Q: The target is the HPr domain of the multiphosphoryl transfer protein from Rhodobacter capsulatus.

Target sequence: AQGIDVVVTGAHGLHARPATTLVDLAKGFAAEIRIRNGAKVANGKSLISLLNLGAAQGAALRISAEGADATAALAAIAAAFEAGLEDEE

Starting minibinder: SNLNLSAKEVEDIIYRTIDSIAAKLPAIQKFVEDMLAGKAAAAGAKSQTFPFYNGMTVTVNKSFKSWEDVENDMDKPLEEFKAKLRALQ

This is the structural model for those sequences.
């Protein structure tokens, strides 16, 4: 499966606002999206799963995608992380 | 931006609710995992519905194999909550 490495930059980690942004983006793709924080793996299209990931500021996440649009999904997600996931307006 | 104060208040409520749920997830997950292992509920084919936050419920079926199977059911009432609040605007 294809994957990228990203870092959570917001002061409050992957809390409600950035997690919602990420899930809404991921749901736009057909690919399966998994997000790993250490030993924990989340479904990138499940808000509850992402929240349970417990990703704090500075967390290094591995995001993997599997499916026909996996490359496009990972590119969009990488760009969203670089832009800060709308965490602060 | 701050183009609509009422919409901002709706989003604030949504995000605060999501963060409150996130804080409870470890305890909810333990309860669900104990139930799936047969510790908290009778074994069998019955499904059980439990409140987890302010009228939101999750339905757990003994045929589910893990917490991951339950997470999607928890996403659904949360998405309905978000939609209902946004519709009030």
């Amino acid at each position: 499966a294809q994957g990228i490495d990203v870092v959570v930059t917001g002061a409050h980690g992957l809390h409600a606002r950035p997690a919602t942004t990420l899930v809404d983006l991921a749901k736009g793709f057909a690919a399966e999206i998994r997000i790993r924080n250490g030993a924990k793996v989340a479904n990138g299209k499940s808000l509850i799963s992402l929240l349970n990931l417990g990703a704090a500021q500075g967390a290094a996440l591995r995001i993997s995608a599997e499916g026909a649009d996996a490359t496009a999904a990972l590119a969009a997600i990488a760009a969203a992380f670089e832009a800060g996931l709308e965490d602060e307006e | 931006s701050n183009l609509n104060l009422s919409a901002k208040e709706v989003e604030d409520i949504i995000y605060r609710t999501i963060d409150s749920i996130a804080a409870k997830l470890p305890a909810i997950q333990k309860f669900v995992e104990d139930m799936l292992a047969g510790k908290a509920a009778a074994a069998g084919a019955k499904s059980q519905t439990f409140p987890f936050y302010n009228g939101m419920t999750v339905t757990v079926n003994k045929s589910f194999k893990s917490w991951e199977d339950v997470e999607n059911d928890m996403d659904k009432p949360l998405e309905e909550f978000k939609a209902k609040l946004r519709a009030l605007q």

A: All structures and binding outcomes here are computed predictions, not experimental measurements.

Q: What is E to K at binder position 71 expected to do to binding?

A: It is predicted to enhance it slightly, and this mutant becomes the incumbent. On helix 2, E71 touches target I48 and hydrogen-bonds to target S49. Lysine keeps I48 and trades S49 for target N52, which suggests that hydrogen bond is dispensable.

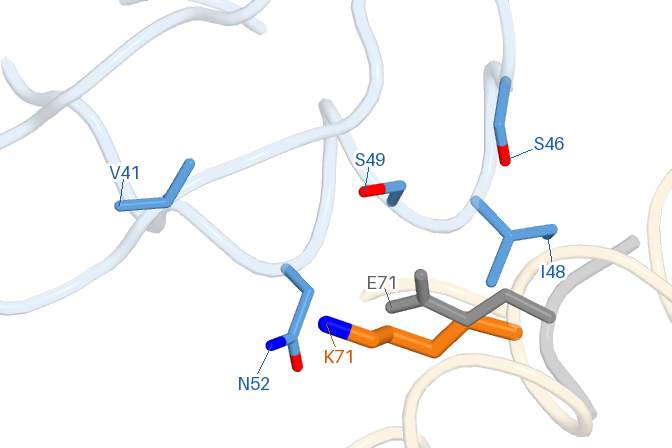
E to K at position 71, with the old side chain gray, the new one orange, and target residues including I48, S49 and N52 blue. Only one of the repeated predictions is pictured each time, with dashes for its possible hydrogen bonds; the text counts only contacts that most of the models share.

Q: For tighter predicted binding, is it worth synthesizing I to L at position 18, W to S at 67 and K to F at 71?

A: No, this mutant is predicted to bind worse. L18 on helix 1 keeps the same partners and F71 adds target S49, but the small S67 loses tryptophan's contact with target N52. Binder D19 also loses its hydrogen bond to target A16's backbone. New polar contacts elsewhere apparently fail to compensate, though no single mutation can be blamed.

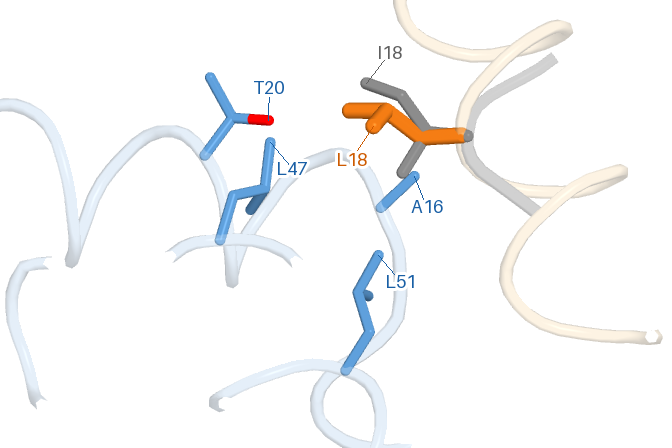
I to L at position 18, beside target A16, T20, L47 and L51.

Q: Would you expect A to E at position 41 with F to R at 81 to loosen the binder's hold?

A: No, the predicted hold tightens, and both join the incumbent. Neither loop position 41 nor position 81 on helix 2 steadily touches the target before or after, so contacts don't explain the gain.

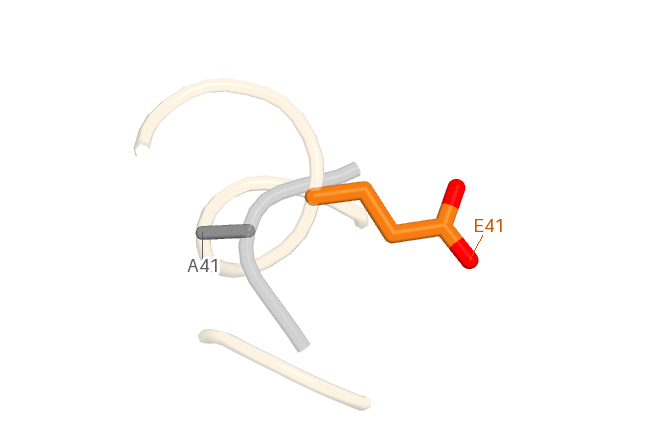
A to E at position 41, with no target residue nearby.

Q: Is a mutant with E to G at position 41, K to L at 71 and N to A at 72 worse than the incumbent?

A: No, it is predicted to be about equivalent, so the incumbent stays. Leucine lies against target I48 and N52 as lysine does, hinting that position 71 needs no positive charge. Position 41 stays off the interface, A72 gives up a faint touch on target S46, and binder E79 loses its salt bridge to target K27.

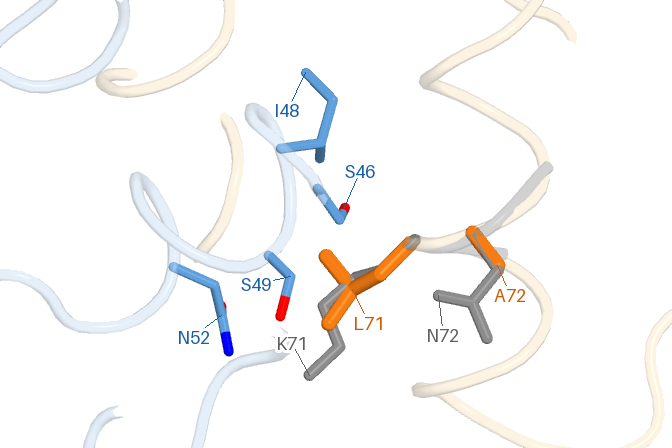
K to L at position 71 and N to A at 72, near target S46, I48, S49 and N52.

Q: Evaluate L to S at position 3 with A to G at 42: better, worse or equivalent?

A: A worse binder, as modelled. Both are loop positions without steady target contact, yet binder D19 loses target A16, binder I18 loses target L51, and binder E79 nears the like-charged target D24. The effect is presumably indirect.

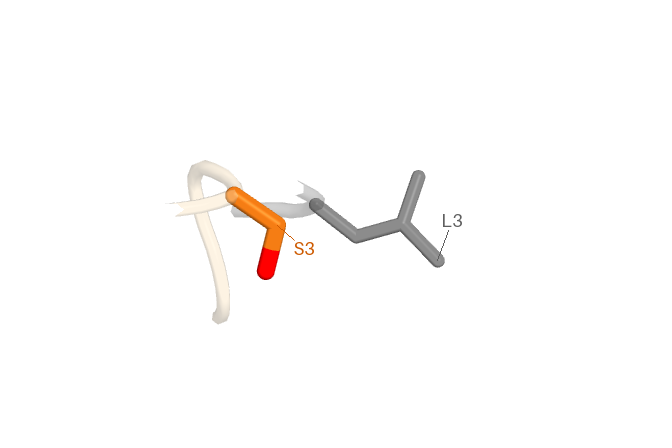
L to S at position 3, with no target residue in range.

Q: What are D to E at position 12, M to L at 74 and L to F at 78 likely to do?

A: They are expected to diminish binding greatly. Position 12 makes no steady contact either way, and L74 still meets target I48. The bulkier F78 keeps target L47 but loses I48, and binder D19 loses target A16. Despite new polar contacts elsewhere, the reshaped helix 2 may fit this hydrophobic patch poorly.

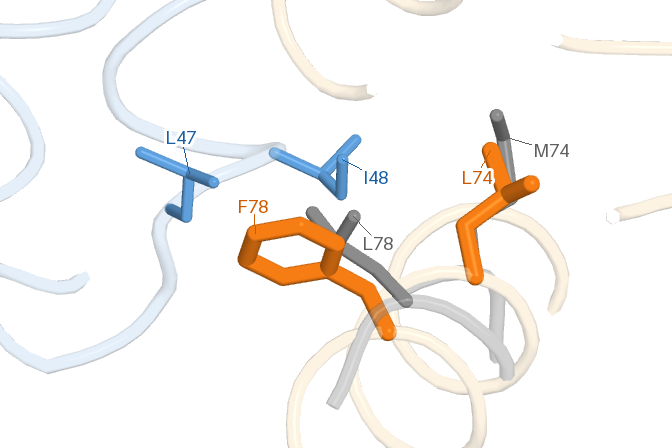
L to F at position 78 and M to L at 74, with target L47 and I48.

Q: Is changing K back to E at position 71 worth it if my goal is higher predicted affinity?

A: No, the computed binding is weaker. Glutamate keeps target I48 but trades target N52 for S49. This agrees with the first mutant and suggests that a negative charge suits this spot less well.

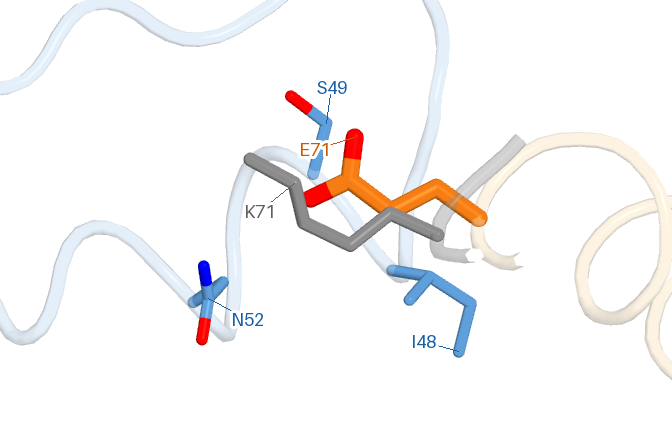
K to E at position 71, beside target I48, S49 and N52.

Q: Would you expect Y to Q at position 15 to loosen the hold?

A: Yes, the predicted hold loosens. On helix 1, tyrosine spans target A16, R17 and T20, while glutamine reaches only A16. The broad ring probably supplies packing that a slim polar side chain cannot. Binder E79 also loses its bridge to target K27.

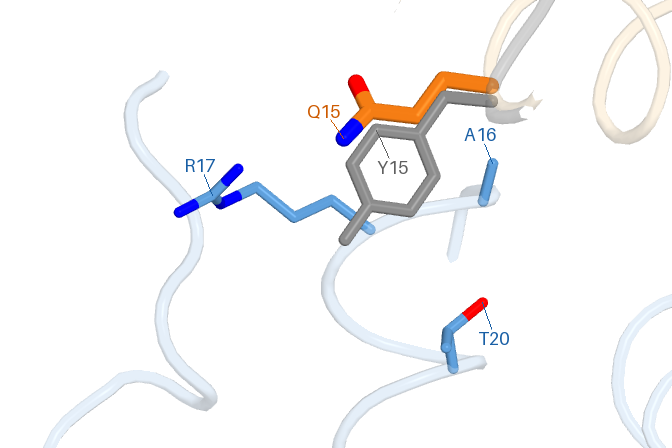
Y to Q at position 15, with target A16, R17 and T20.

Q: Is a mutant with Y to D at position 15, D to L at 19 and D to F at 75 worse than the incumbent?

A: Yes, it is predicted to be far worse, with no reliable placement on the target. In the incumbent, D19 hydrogen-bonds to target A16's backbone, and D75 to target S46 and the backbone of L47 and I48. Leucine and phenylalanine side chains cannot make those bonds, and the Y15 ring is gone too. Any of these losses could contribute.

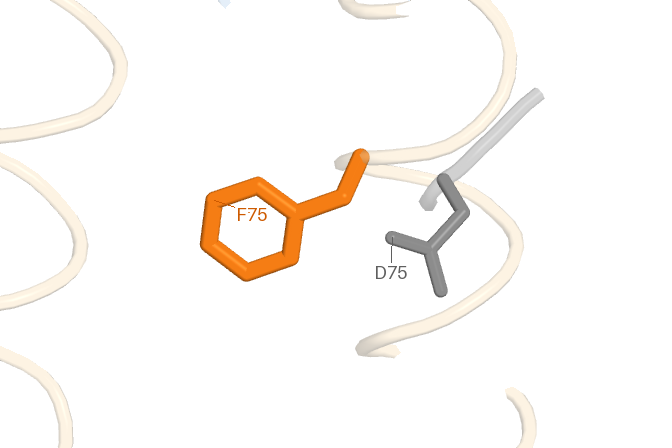
D to F at position 75, with the old binder overlaid on the new pose and no target residue nearby.

Q: How does W to H at position 67 rate: better, worse or equivalent?

A: Far worse in the prediction, which leaves the bound arrangement uncertain. W67 on helix 2 rests against target N52. Since this mutation comes alone, the large ring appears important, perhaps for that contact or for supporting the binder's fold.

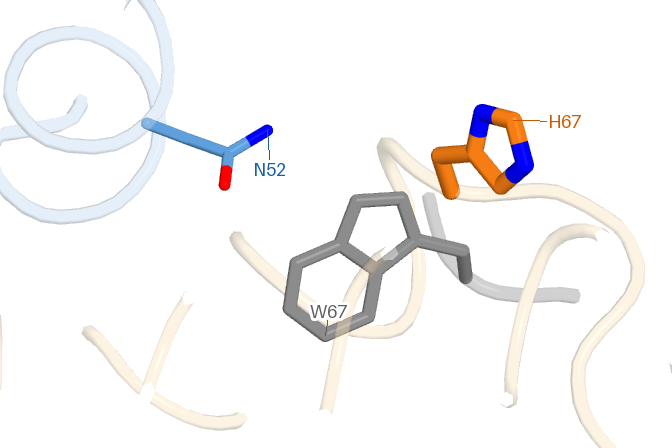
W to H at position 67, with target N52.

Q: What are F to Y at position 31 and D to F at 73 likely to do?

A: Next to nothing, by prediction, so the incumbent stays. These positions, on helices 1 and 2 respectively, make no lasting target contact with either side chain.

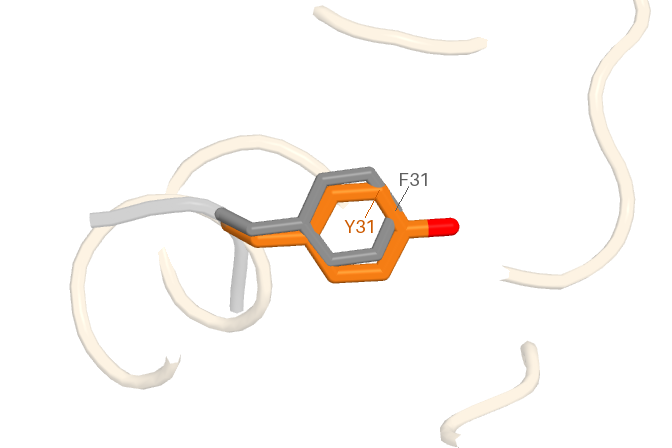
F to Y at position 31, with no target residue close enough to draw.

Q: Is L to V at position 78 worth synthesizing for tighter predicted binding?

A: Probably not; modelled binding is about unchanged, and leucine stays. It packs against target L47 and I48, which the shorter valine only grazes, so close packing here seems optional.

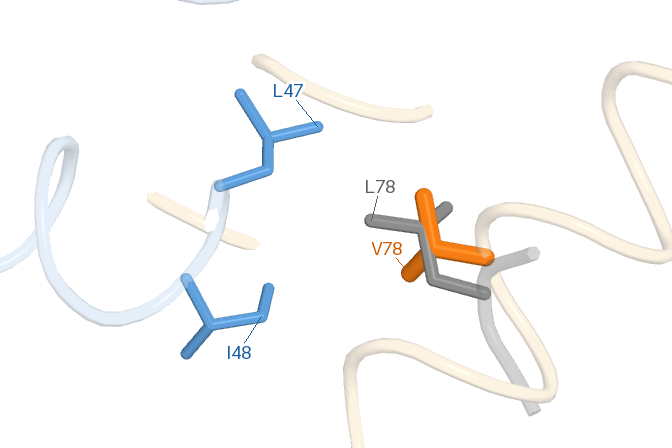
L to V at position 78, near target L47 and I48.

Q: Would you expect M to I at position 74 to loosen the hold?

A: Yes, the modelled hold loosens. Both residues touch target I48, but binder Y15 loses target T20 and binder W67 loses target N52. Those losses also accompany valine at 78 without evident cost, so they are an incomplete explanation. Flexible methionine may simply fit better than branched isoleucine.

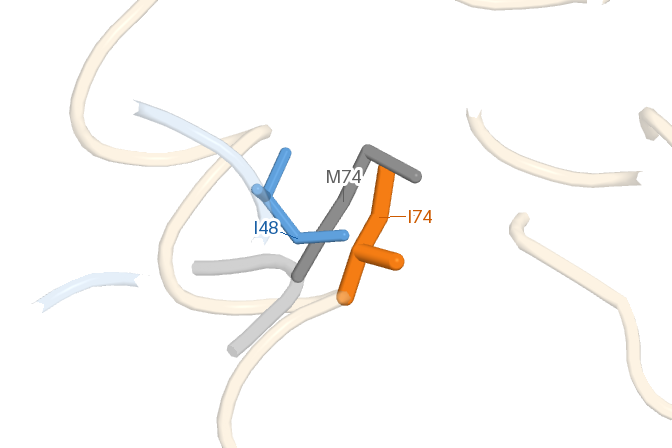
M to I at position 74, beside target I48.

Q: Is Y to F at position 15 with L to S at 25 worse than the incumbent?

A: Yes, far worse by prediction, with no trustworthy docking. F15 lacks tyrosine's hydroxyl, while small, polar S25 replaces a helix 1 leucine that lies against target L51 and N52. Lost hydrophobic packing is plausible, but the two effects cannot be separated.

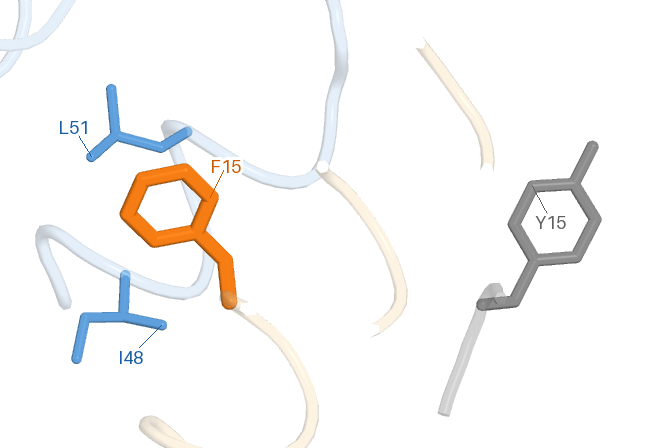
Y to F at position 15, with the old binder overlaid on the new pose and target I48 and L51 drawn.

Q: Evaluate Y to W at position 15, K to N at 71 and D to F at 75.

A: A far worse binder, as computed, with no dependable pose. The mutations replace partners of target A16, R17, T20, I48 and N52, and remove binder D75's hydrogen-bonding group. Both mutants containing F75 fare very badly, but both also change Y15.

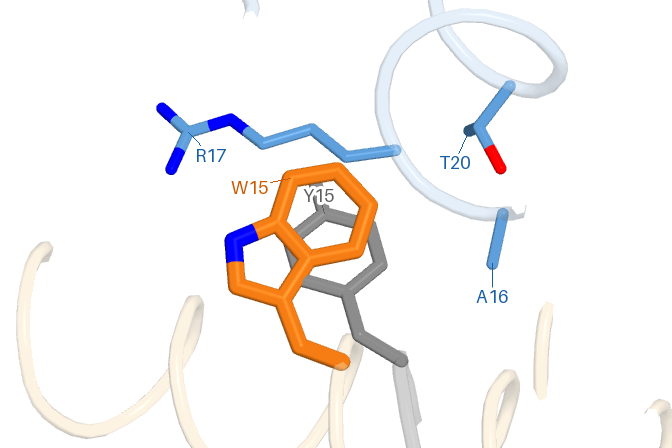
Y to W at position 15, with target A16, R17 and T20.

Q: What are L to S at position 3, M to F at 56 and P to R at 77 likely to do?

A: They are predicted to enhance binding, and all three join the incumbent. They sit in a loop, strand 2 and helix 2, without steady target contact before or after. Replacing proline might stabilize the helix carrying binder D75, but no mutant isolates that change.

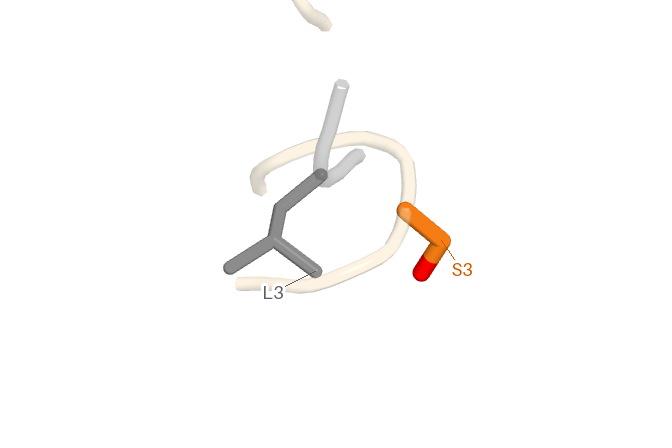
L to S at position 3, with no target residue nearby.

Q: For stronger predicted binding, is it worth making D to E at position 34, L to K at 36 and N to G at 54?

A: No, this mutant is expected to bind far worse, and its placement is uncertain. In the incumbent, positions 34 and 36 on helix 1 and loop position 54 have no steady target partner. Contacts don't explain the drop, though a disturbed fold might.

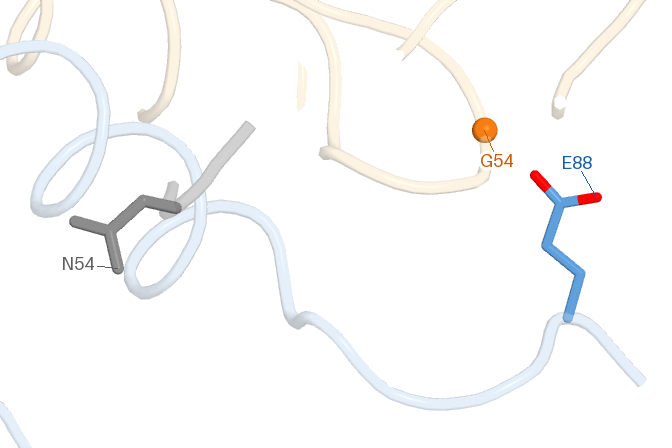
N to G at position 54, with the old binder overlaid on the new pose and target E88 drawn.

Q: Which design comes out best?

A: The one carrying S3, E41, F56, K71, R77 and R81. It is predicted to bind far better than the start, with a confidently modelled interface, although only K71 among these steadily touches the target.

Its sequence: SNSNLSAKEVEDIIYRTIDSIAAKLPAIQKFVEDMLAGKAEAAGAKSQTFPFYNGFTVTVNKSFKSWEDVKNDMDKRLEERKAKLRALQ

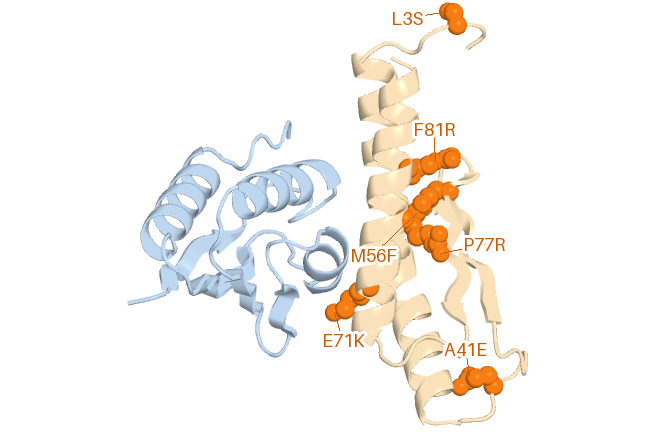
The final complex, with the target pale blue, the binder pale orange and side chains that differ from the start as orange spheres.

Q: What does this target want from a binder?

A: The predictions favor two helices covering target L47, I48 and L51 with hydrophobic side chains, here binder I18, I21, A22, L25 and M74. They favor tyrosine at 15 across target A16, R17 and T20, tryptophan at 67 against target N52, and lysine over glutamate at 71. Binder aspartates 19 and 75 hydrogen-bond to the target's backbone, while binder E11 and E79 form salt bridges with target R17 and K27.

The predictions argue against glutamine at 15, histidine at 67 and isoleucine at 74. Combined mutations also suggest, less directly, avoiding hydrophobic replacements for those aspartates or serine at 25. Position 78 tolerates valine, and mutations away from the interface can shift predicted binding in either direction.